# Shaping a minibinder against a Paenibacillus O-glycosyl hydrolase

The target is an O-glycosyl hydrolase from Paenibacillus, or possibly one domain of it.

Target sequence: MKRKQFVNFNTMSDASIQWNSINCAFTGTKNVKFRYALDKDTRYLDVYVNGEKVMSDAPFEATGSWGTWGETTVQLPFKSEVNTLKVVTTGTEGPNIDKITVSAQ

Starting binder: RLRRRVAGRKVRFYQDLDGDDPTPVPIQIPVADLGKTFRRLVDDVLLEYRAERASDDTAIATLTVYVRDDNGRLQSVTYYFRTRIEDAD

This is the structural model for those sequences.
Amino acid sequence: MKRKQFVNFNTMSDASIQWNSINCAFTGTKNVKFRYALDKDTRYLDVYVNGEKVMSDAPFEATGSWGTWGETTVQLPFKSEVNTLKVVTTGTEGPNIDKITVSAQ
Amino acid sequence: RLRRRVAGRKVRFYQDLDGDDPTPVPIQIPVADLGKTFRRLVDDVLLEYRAERASDDTAIATLTVYVRDDNGRLQSVTYYFRTRIEDAD
Repeated sequence: MKRKQFVNFNTMSDASIQWNSINCAFTGTKNVKFRYALDKDTRYLDVYVNGEKVMSDAPFEATGSWGTWGETTVQLPFKSEVNTLKVVTTGTEGPNIDKITVSAQ
Repeated sequence: RLRRRVAGRKVRFYQDLDGDDPTPVPIQIPVADLGKTFRRLVDDVLLEYRAERASDDTAIATLTVYVRDDNGRLQSVTYYFRTRIEDAD
């Protein structure tokens, strides 16, 4: 069983995660799937693409425990070639995010 | 002298280990070195990290993790967070 966590995002407020090098072949809206754990209550993240806020209070519903992984997908605008994606806590802690997957809509 | 309180107060970064053969790697910055950038290679993962003092007991920490994806391209993820300054070990 693997544990892949450098920073415990689920216990911190005033926190962000930025993926610095999301490469897209074409400009357009992409599906962004977050794999995460969250024991209870919905938590919210603001979402920035290429430095601009594109979503406020994106909801991450509880998965039932810190050991249970779920997924949520949002649609976000990307440009061709390299993009940044950042998620920022909004006054409370965030979900424990494992990874993202970016795919064509 | 024993290993107790070898260093002063510090900022610690937590690292999860995986696989059958984990090596614990304490990633931390002593308070005297706040503001400096550190780089460390752990199992082919480059870590670049720093912390700035925010108060007597807190710091703002930045950790960038560099990994290669399946196509061999260098990818990175940056974590930014407020954390507490811990007592010495």

All structures and effects on binding described here come from computation, not experiment.

## Strands 6 and 1 of the binder

L74V likely leaves complex formation about the same. The binder's Leu74, in strand 6, has no lasting target contact, and valine only grazes target Ser21. The binder shifts, gaining hydrogen bonds elsewhere but losing a salt bridge. The starting design remains the current lead.

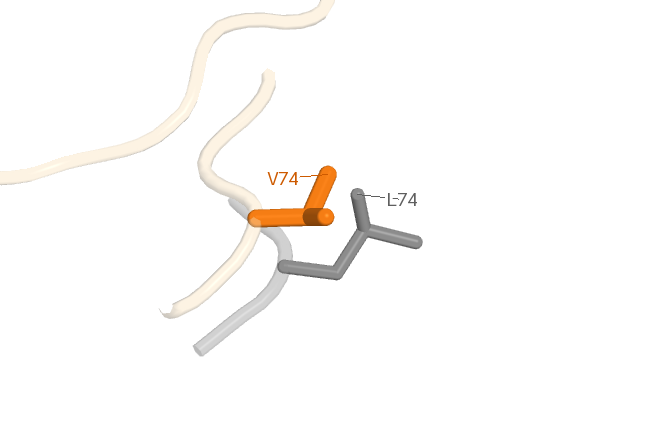
L74V, with the old side chain gray and the new one orange; target residues, blue in other close-ups, are too distant to appear. The close-ups each come from a single predicted structure, whose polar contacts are dashed; the text goes by what most predictions agree on, which may be fewer bonds.

With Y14R/F81M, the binder is predicted to bind less avidly. Its Phe81, in strand 6, rests against target Val7, Met12 and Ala15, whereas methionine only brushes Asp14 and Ala15. In strand 1, arginine loses Tyr14's faint contact with target Phe6 and Val7. Poorer hydrophobic packing is a plausible cause, but two rings go at once and the binder docks differently.

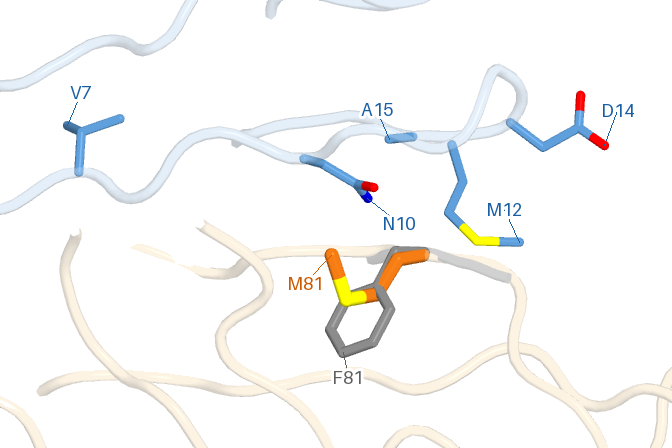
F81M beside target Val7, Met12, Asp14 and Ala15.

Under T78K/Y79L, the interface is predicted to become far weaker. Lysine keeps strand 6's backbone pairing with target Gln18 but lacks Thr78's hydrogen bond to target Asn20. Leucine gives up Tyr79's packing against target Val7 and Ile17 and merely skims Ser16. Either loss could matter, and backbone pairing alone seems insufficient.

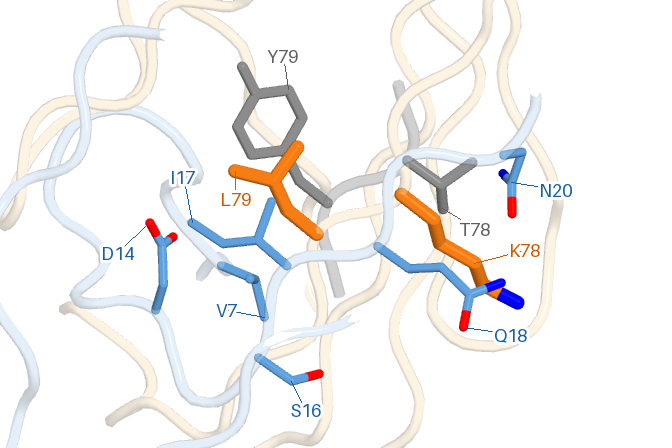
T78K/Y79L with target Val7, Ser16, Ile17, Gln18 and Asn20.

## Strand 1 and the adjoining loop

L17P/D18S likely has little effect on complex formation. Neither loop position holds onto the target before or after, which fits the result even though the binder moves somewhat.

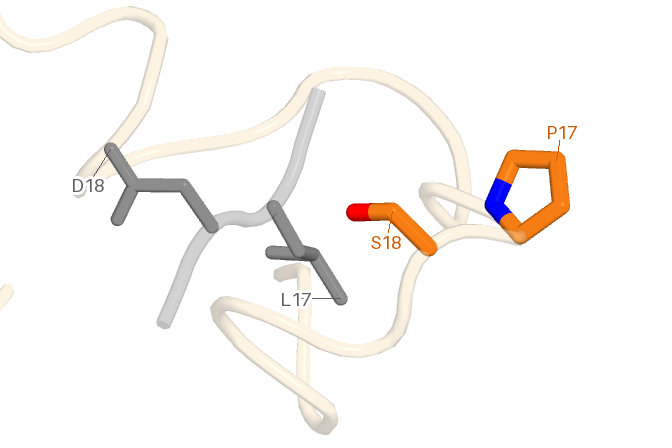
L17P/D18S, with the old binder overlaid on the new pose and no target residue near enough to draw.

With D16F, the binder is expected to grip the target more tightly. Its Asp16, in strand 1, has no stable partner, while phenylalanine lightly meets target Lys4, Gln5 and Phe6. As the binder resettles, its Gly19 backbone forms hydrogen bonds to target Trp69 and Asp98, and its Asp20 forms a salt bridge with target Arg35. The benefit may therefore be partly indirect. This mutant becomes the current lead.

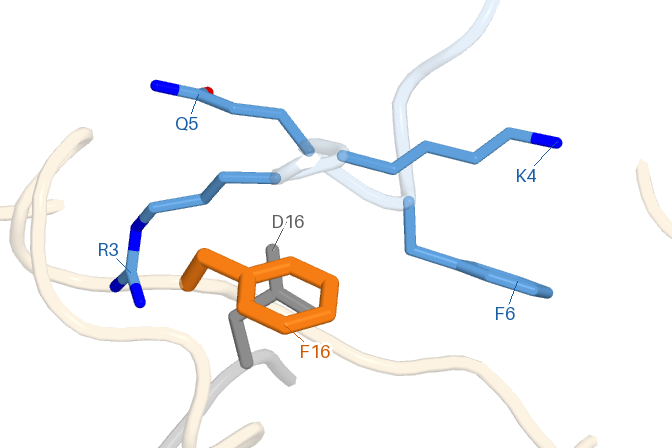
D16F alongside target Arg3, Lys4, Gln5 and Phe6.

Under Q15F/Y80T, the interface is expected to grow stronger. The binder's Gln15 only skirts the target, whereas phenylalanine lies against target Gln5 and Phe6, plausibly giving the latter a good aromatic partner. Thr80 drops tyrosine's packing against target Asp14 but keeps the backbone pairing with Ser16. This comparison cannot divide the credit, and both replacements join D16F in the current lead.

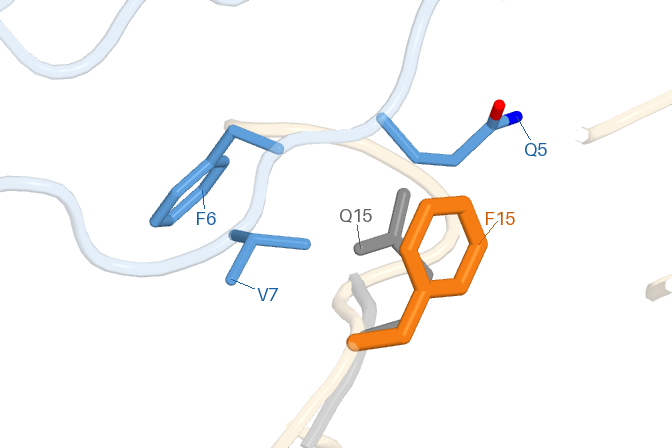
Q15F facing target Gln5, Phe6 and Val7.

## Polar contacts at target Asn20 and Arg35

D44F/T78R likely disfavors complex formation. Binder loop position 44 makes no persistent contact with either side chain. Arg78, like lysine earlier, retains the backbone pairing with target Gln18 and loses the hydrogen bond to Asn20. The repetition suggests that a short hydroxyl side chain suits this spot, although neither mutant isolates it.

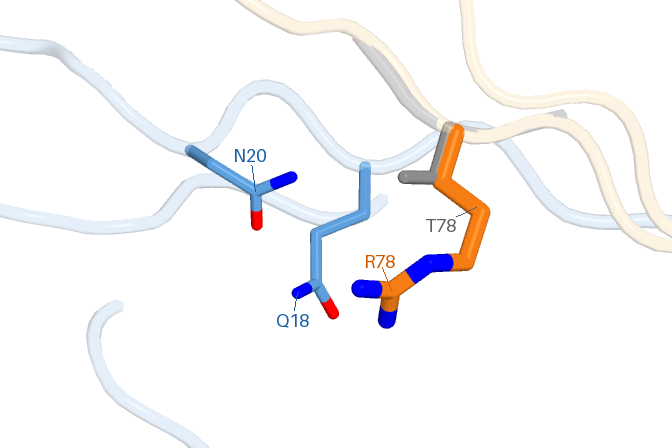
T78R next to target Gln18 and Asn20.

With D20K, the binder is predicted to bind much as before. Reversing the charge removes the salt bridge to target Arg35, and two hydrogen bonds disappear elsewhere, while binder Leu17 settles against target Arg3. The bridge appears dispensable, or the new packing compensates. The current lead keeps Asp20.

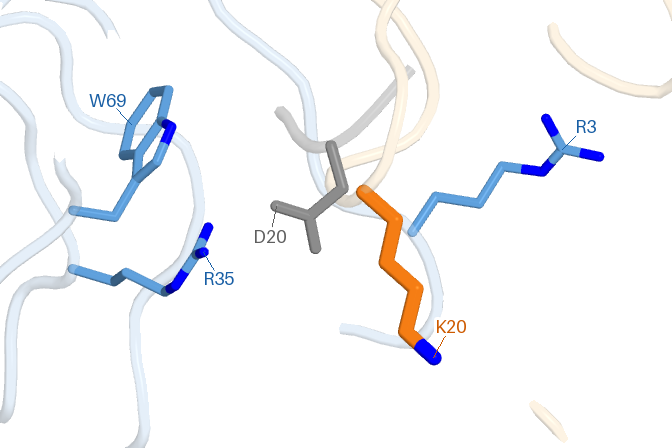
D20K with target Arg3, Arg35 and Trp69.

## Packing around target Phe6, Met12 and Trp19

Under F15L/T83G, the modelled interface weakens. Leucine is hydrophobic but hardly reaches target Gln5 and Phe6, where the binder's Phe15 sits snugly. Binder position 83 is out of contact either way, though glycine could loosen strand 6, and nearby Phe81 loses its hold on target Met12.

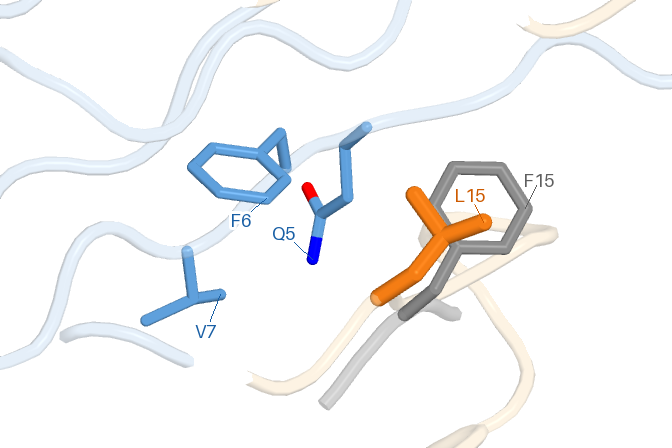
F15L opposite target Gln5, Phe6 and Val7.

F15Q/T83Y likely disfavors complex formation by a wide margin. The binder's new Tyr83 packs against target Val7, Phe9 and Met12, yet Gln15 loses touch with the target, the binder shifts, and several hydrogen bonds vanish. Added packing at one site apparently does not offset these losses, and the tyrosine may itself contribute to the shift.

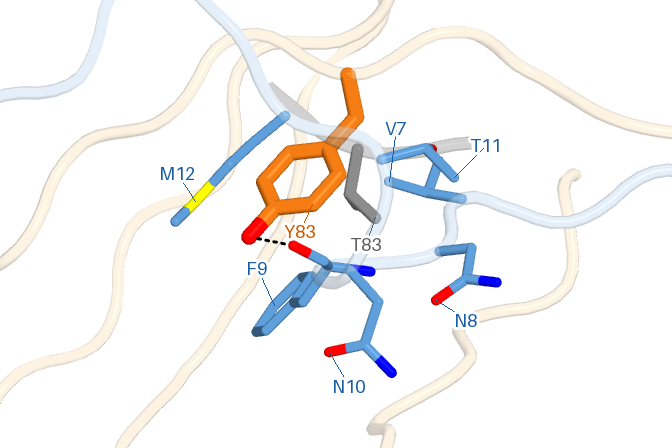
T83Y among target Val7, Phe9, Met12 and their neighbors.

With D20N/F81D, the binder is expected to hold the target less firmly. Its Asn20 trades the salt bridge for glancing contact with target Arg35 and Trp69. Its Asp81 lies against target Phe9 and Ala15, no longer Val7 and Met12. Since D20K is tolerated, the likelier cost is placing a carboxylate, which prefers water, on a nonpolar surface.

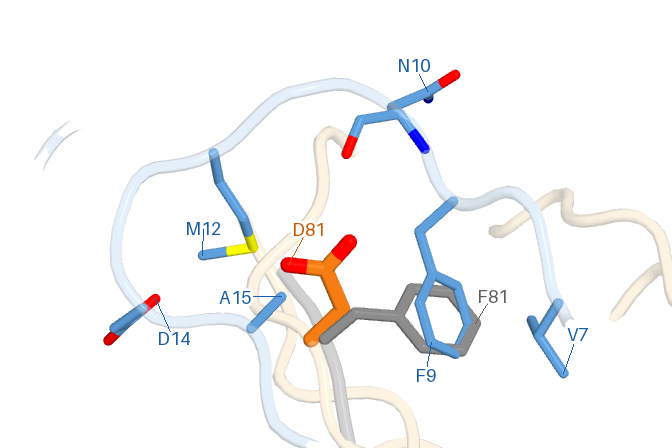
F81D near target Val7, Phe9, Met12 and Ala15.

Under D44Y/V77Y, the interface is predicted to weaken. The binder's Tyr77 packs against target Trp19 as valine does, its Tyr44 gains a hydrogen bond to target Gln5, and its Asp18 gains a salt bridge to target Arg3. These contacts do not explain the decline.

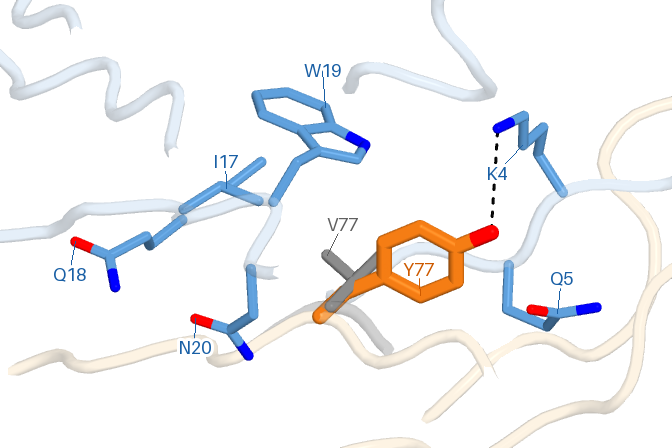
V77Y with target Trp19 and nearby Lys4, Gln5 and Ile17.

F15N likely works against complex formation. Asparagine offers a hydrogen bond to target Gln5 in place of the ring's packing against Gln5 and Phe6, and the binder shifts. As a single replacement, this is the clearest evidence that binder Phe15 matters, presumably for its broad nonpolar face.

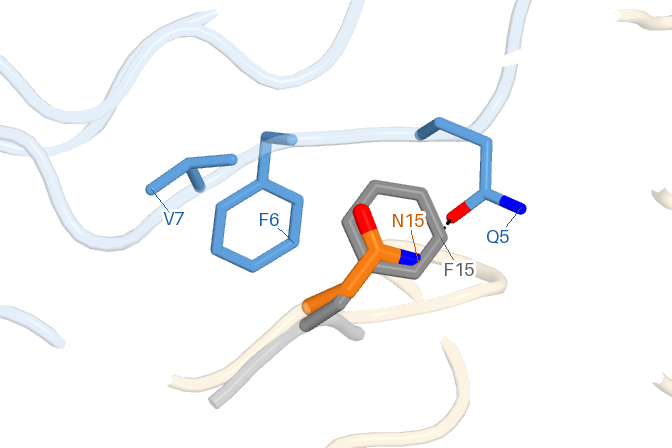
F15N beside target Gln5, Phe6 and Val7.

## The binder's loop and strands 5 and 6

With D20H, the binder is computed to bind about as avidly as the current lead. Histidine finds no regular partner, and the salt bridge to target Arg35 is lost, again suggesting that this bridge contributes little.

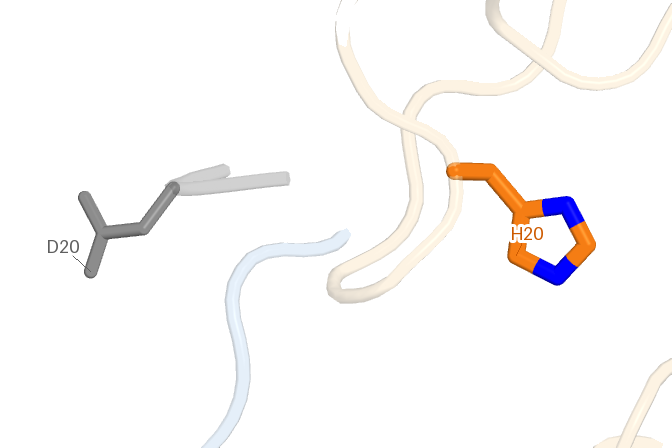
D20H, with the old binder superposed on the new pose and no target residue within drawing range.

Under V77W/T80R, the computed interface becomes neither clearly stronger nor weaker. The binder's Trp77 reaches target Arg3 and Lys4 as well as Trp19, and its Arg80 preserves the backbone pairing with target Ser16. Meanwhile, binder Phe81 comes away from target Val7 and Met12, so gains and losses may cancel. Neither replacement is kept.

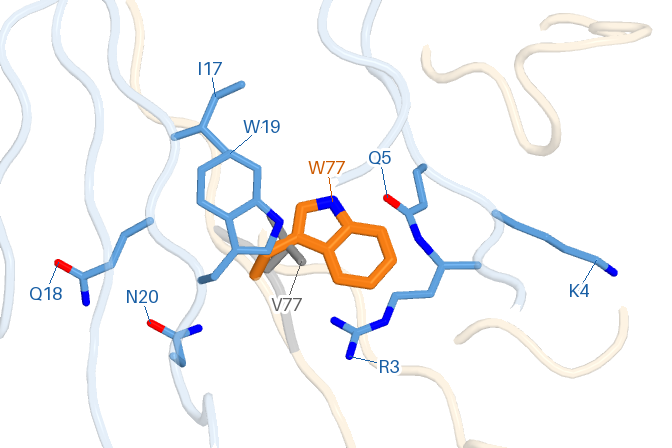
V77W with target Arg3, Lys4, Trp19 and surrounding residues.

Y79F likely leaves complex formation essentially unaffected. Removing the hydroxyl costs a hydrogen bond to the backbone of target Gln5, but the ring still lies against target Phe6, Val7 and Ile17, and now Gln5 too. The ring thus seems to be the useful part. The current lead retains Tyr79.

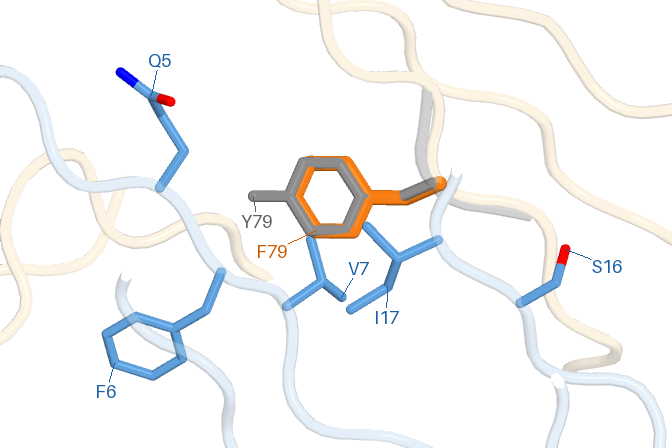
Y79F against target Gln5, Phe6, Val7 and Ile17.

With G19S/V67S, the binder is predicted to bind more avidly. Its Gly19 offers just a backbone hydrogen bond to target Asp98. Ser19 pairs with the backbone of target Lys4, nestles against Phe6, Trp69 and Asp98, and hydrogen-bonds to Arg35 and Asp98, a setting that seems well suited to a small polar side chain. In strand 5, Ser67 packs against target Arg3, where Val67 only grazes target Gln5. The richer contacts point to Ser19, but neither replacement is tested alone. Both are carried forward.

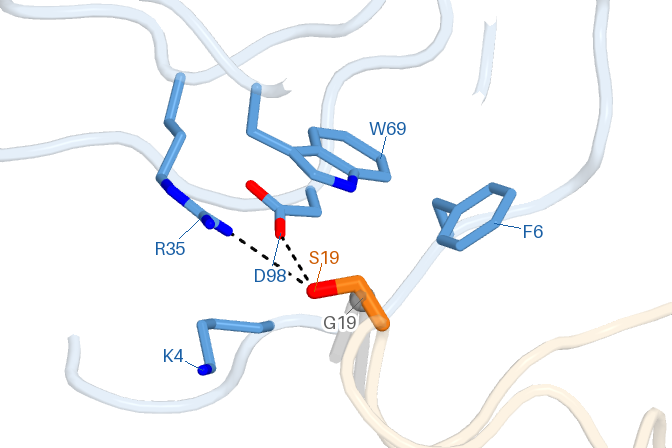
G19S amid target Lys4, Phe6, Arg35, Trp69 and Asp98.

## The whole interface

The best design carries Q15F/D16F/G19S/V67S/Y80T. It is predicted to bind far better than the start, and its interface is modelled with confidence.

Final binder: RLRRRVAGRKVRFYFFLDSDDPTPVPIQIPVADLGKTFRRLVDDVLLEYRAERASDDTAIATLTVYSRDDNGRLQSVTYTFRTRIEDAD

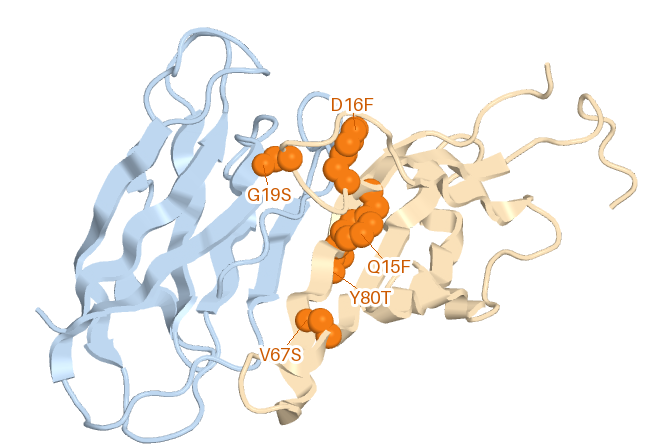
The final complex, with the target pale blue, the binder pale orange and side chains that differ from the start as orange spheres.

The predictions favor a binder whose strand 6 pairs backbone to backbone with the target, through positions 76, 78, 80 and 82 opposite target Asn20, Gln18, Ser16 and Ser13. Along that strand, they favor threonine at 78 for its hydrogen bond to target Asn20, and aromatic rings at 79 and 81 over the nonpolar surface around target Val7. Valine at binder position 77 suffices against target Trp19, and position 80 appears permissive.

Around target Phe6, the predictions favor phenylalanines at binder positions 15 and 16, along with small polar serines at 19 and 67, taken as a pair. Binder position 20 needs no particular charge. The predictions disfavor smaller or polar side chains at 15. On the less certain evidence of paired replacements, they also disfavor long cationic side chains at 78, aromatics at 44, and loss of the ring at 79 or 81.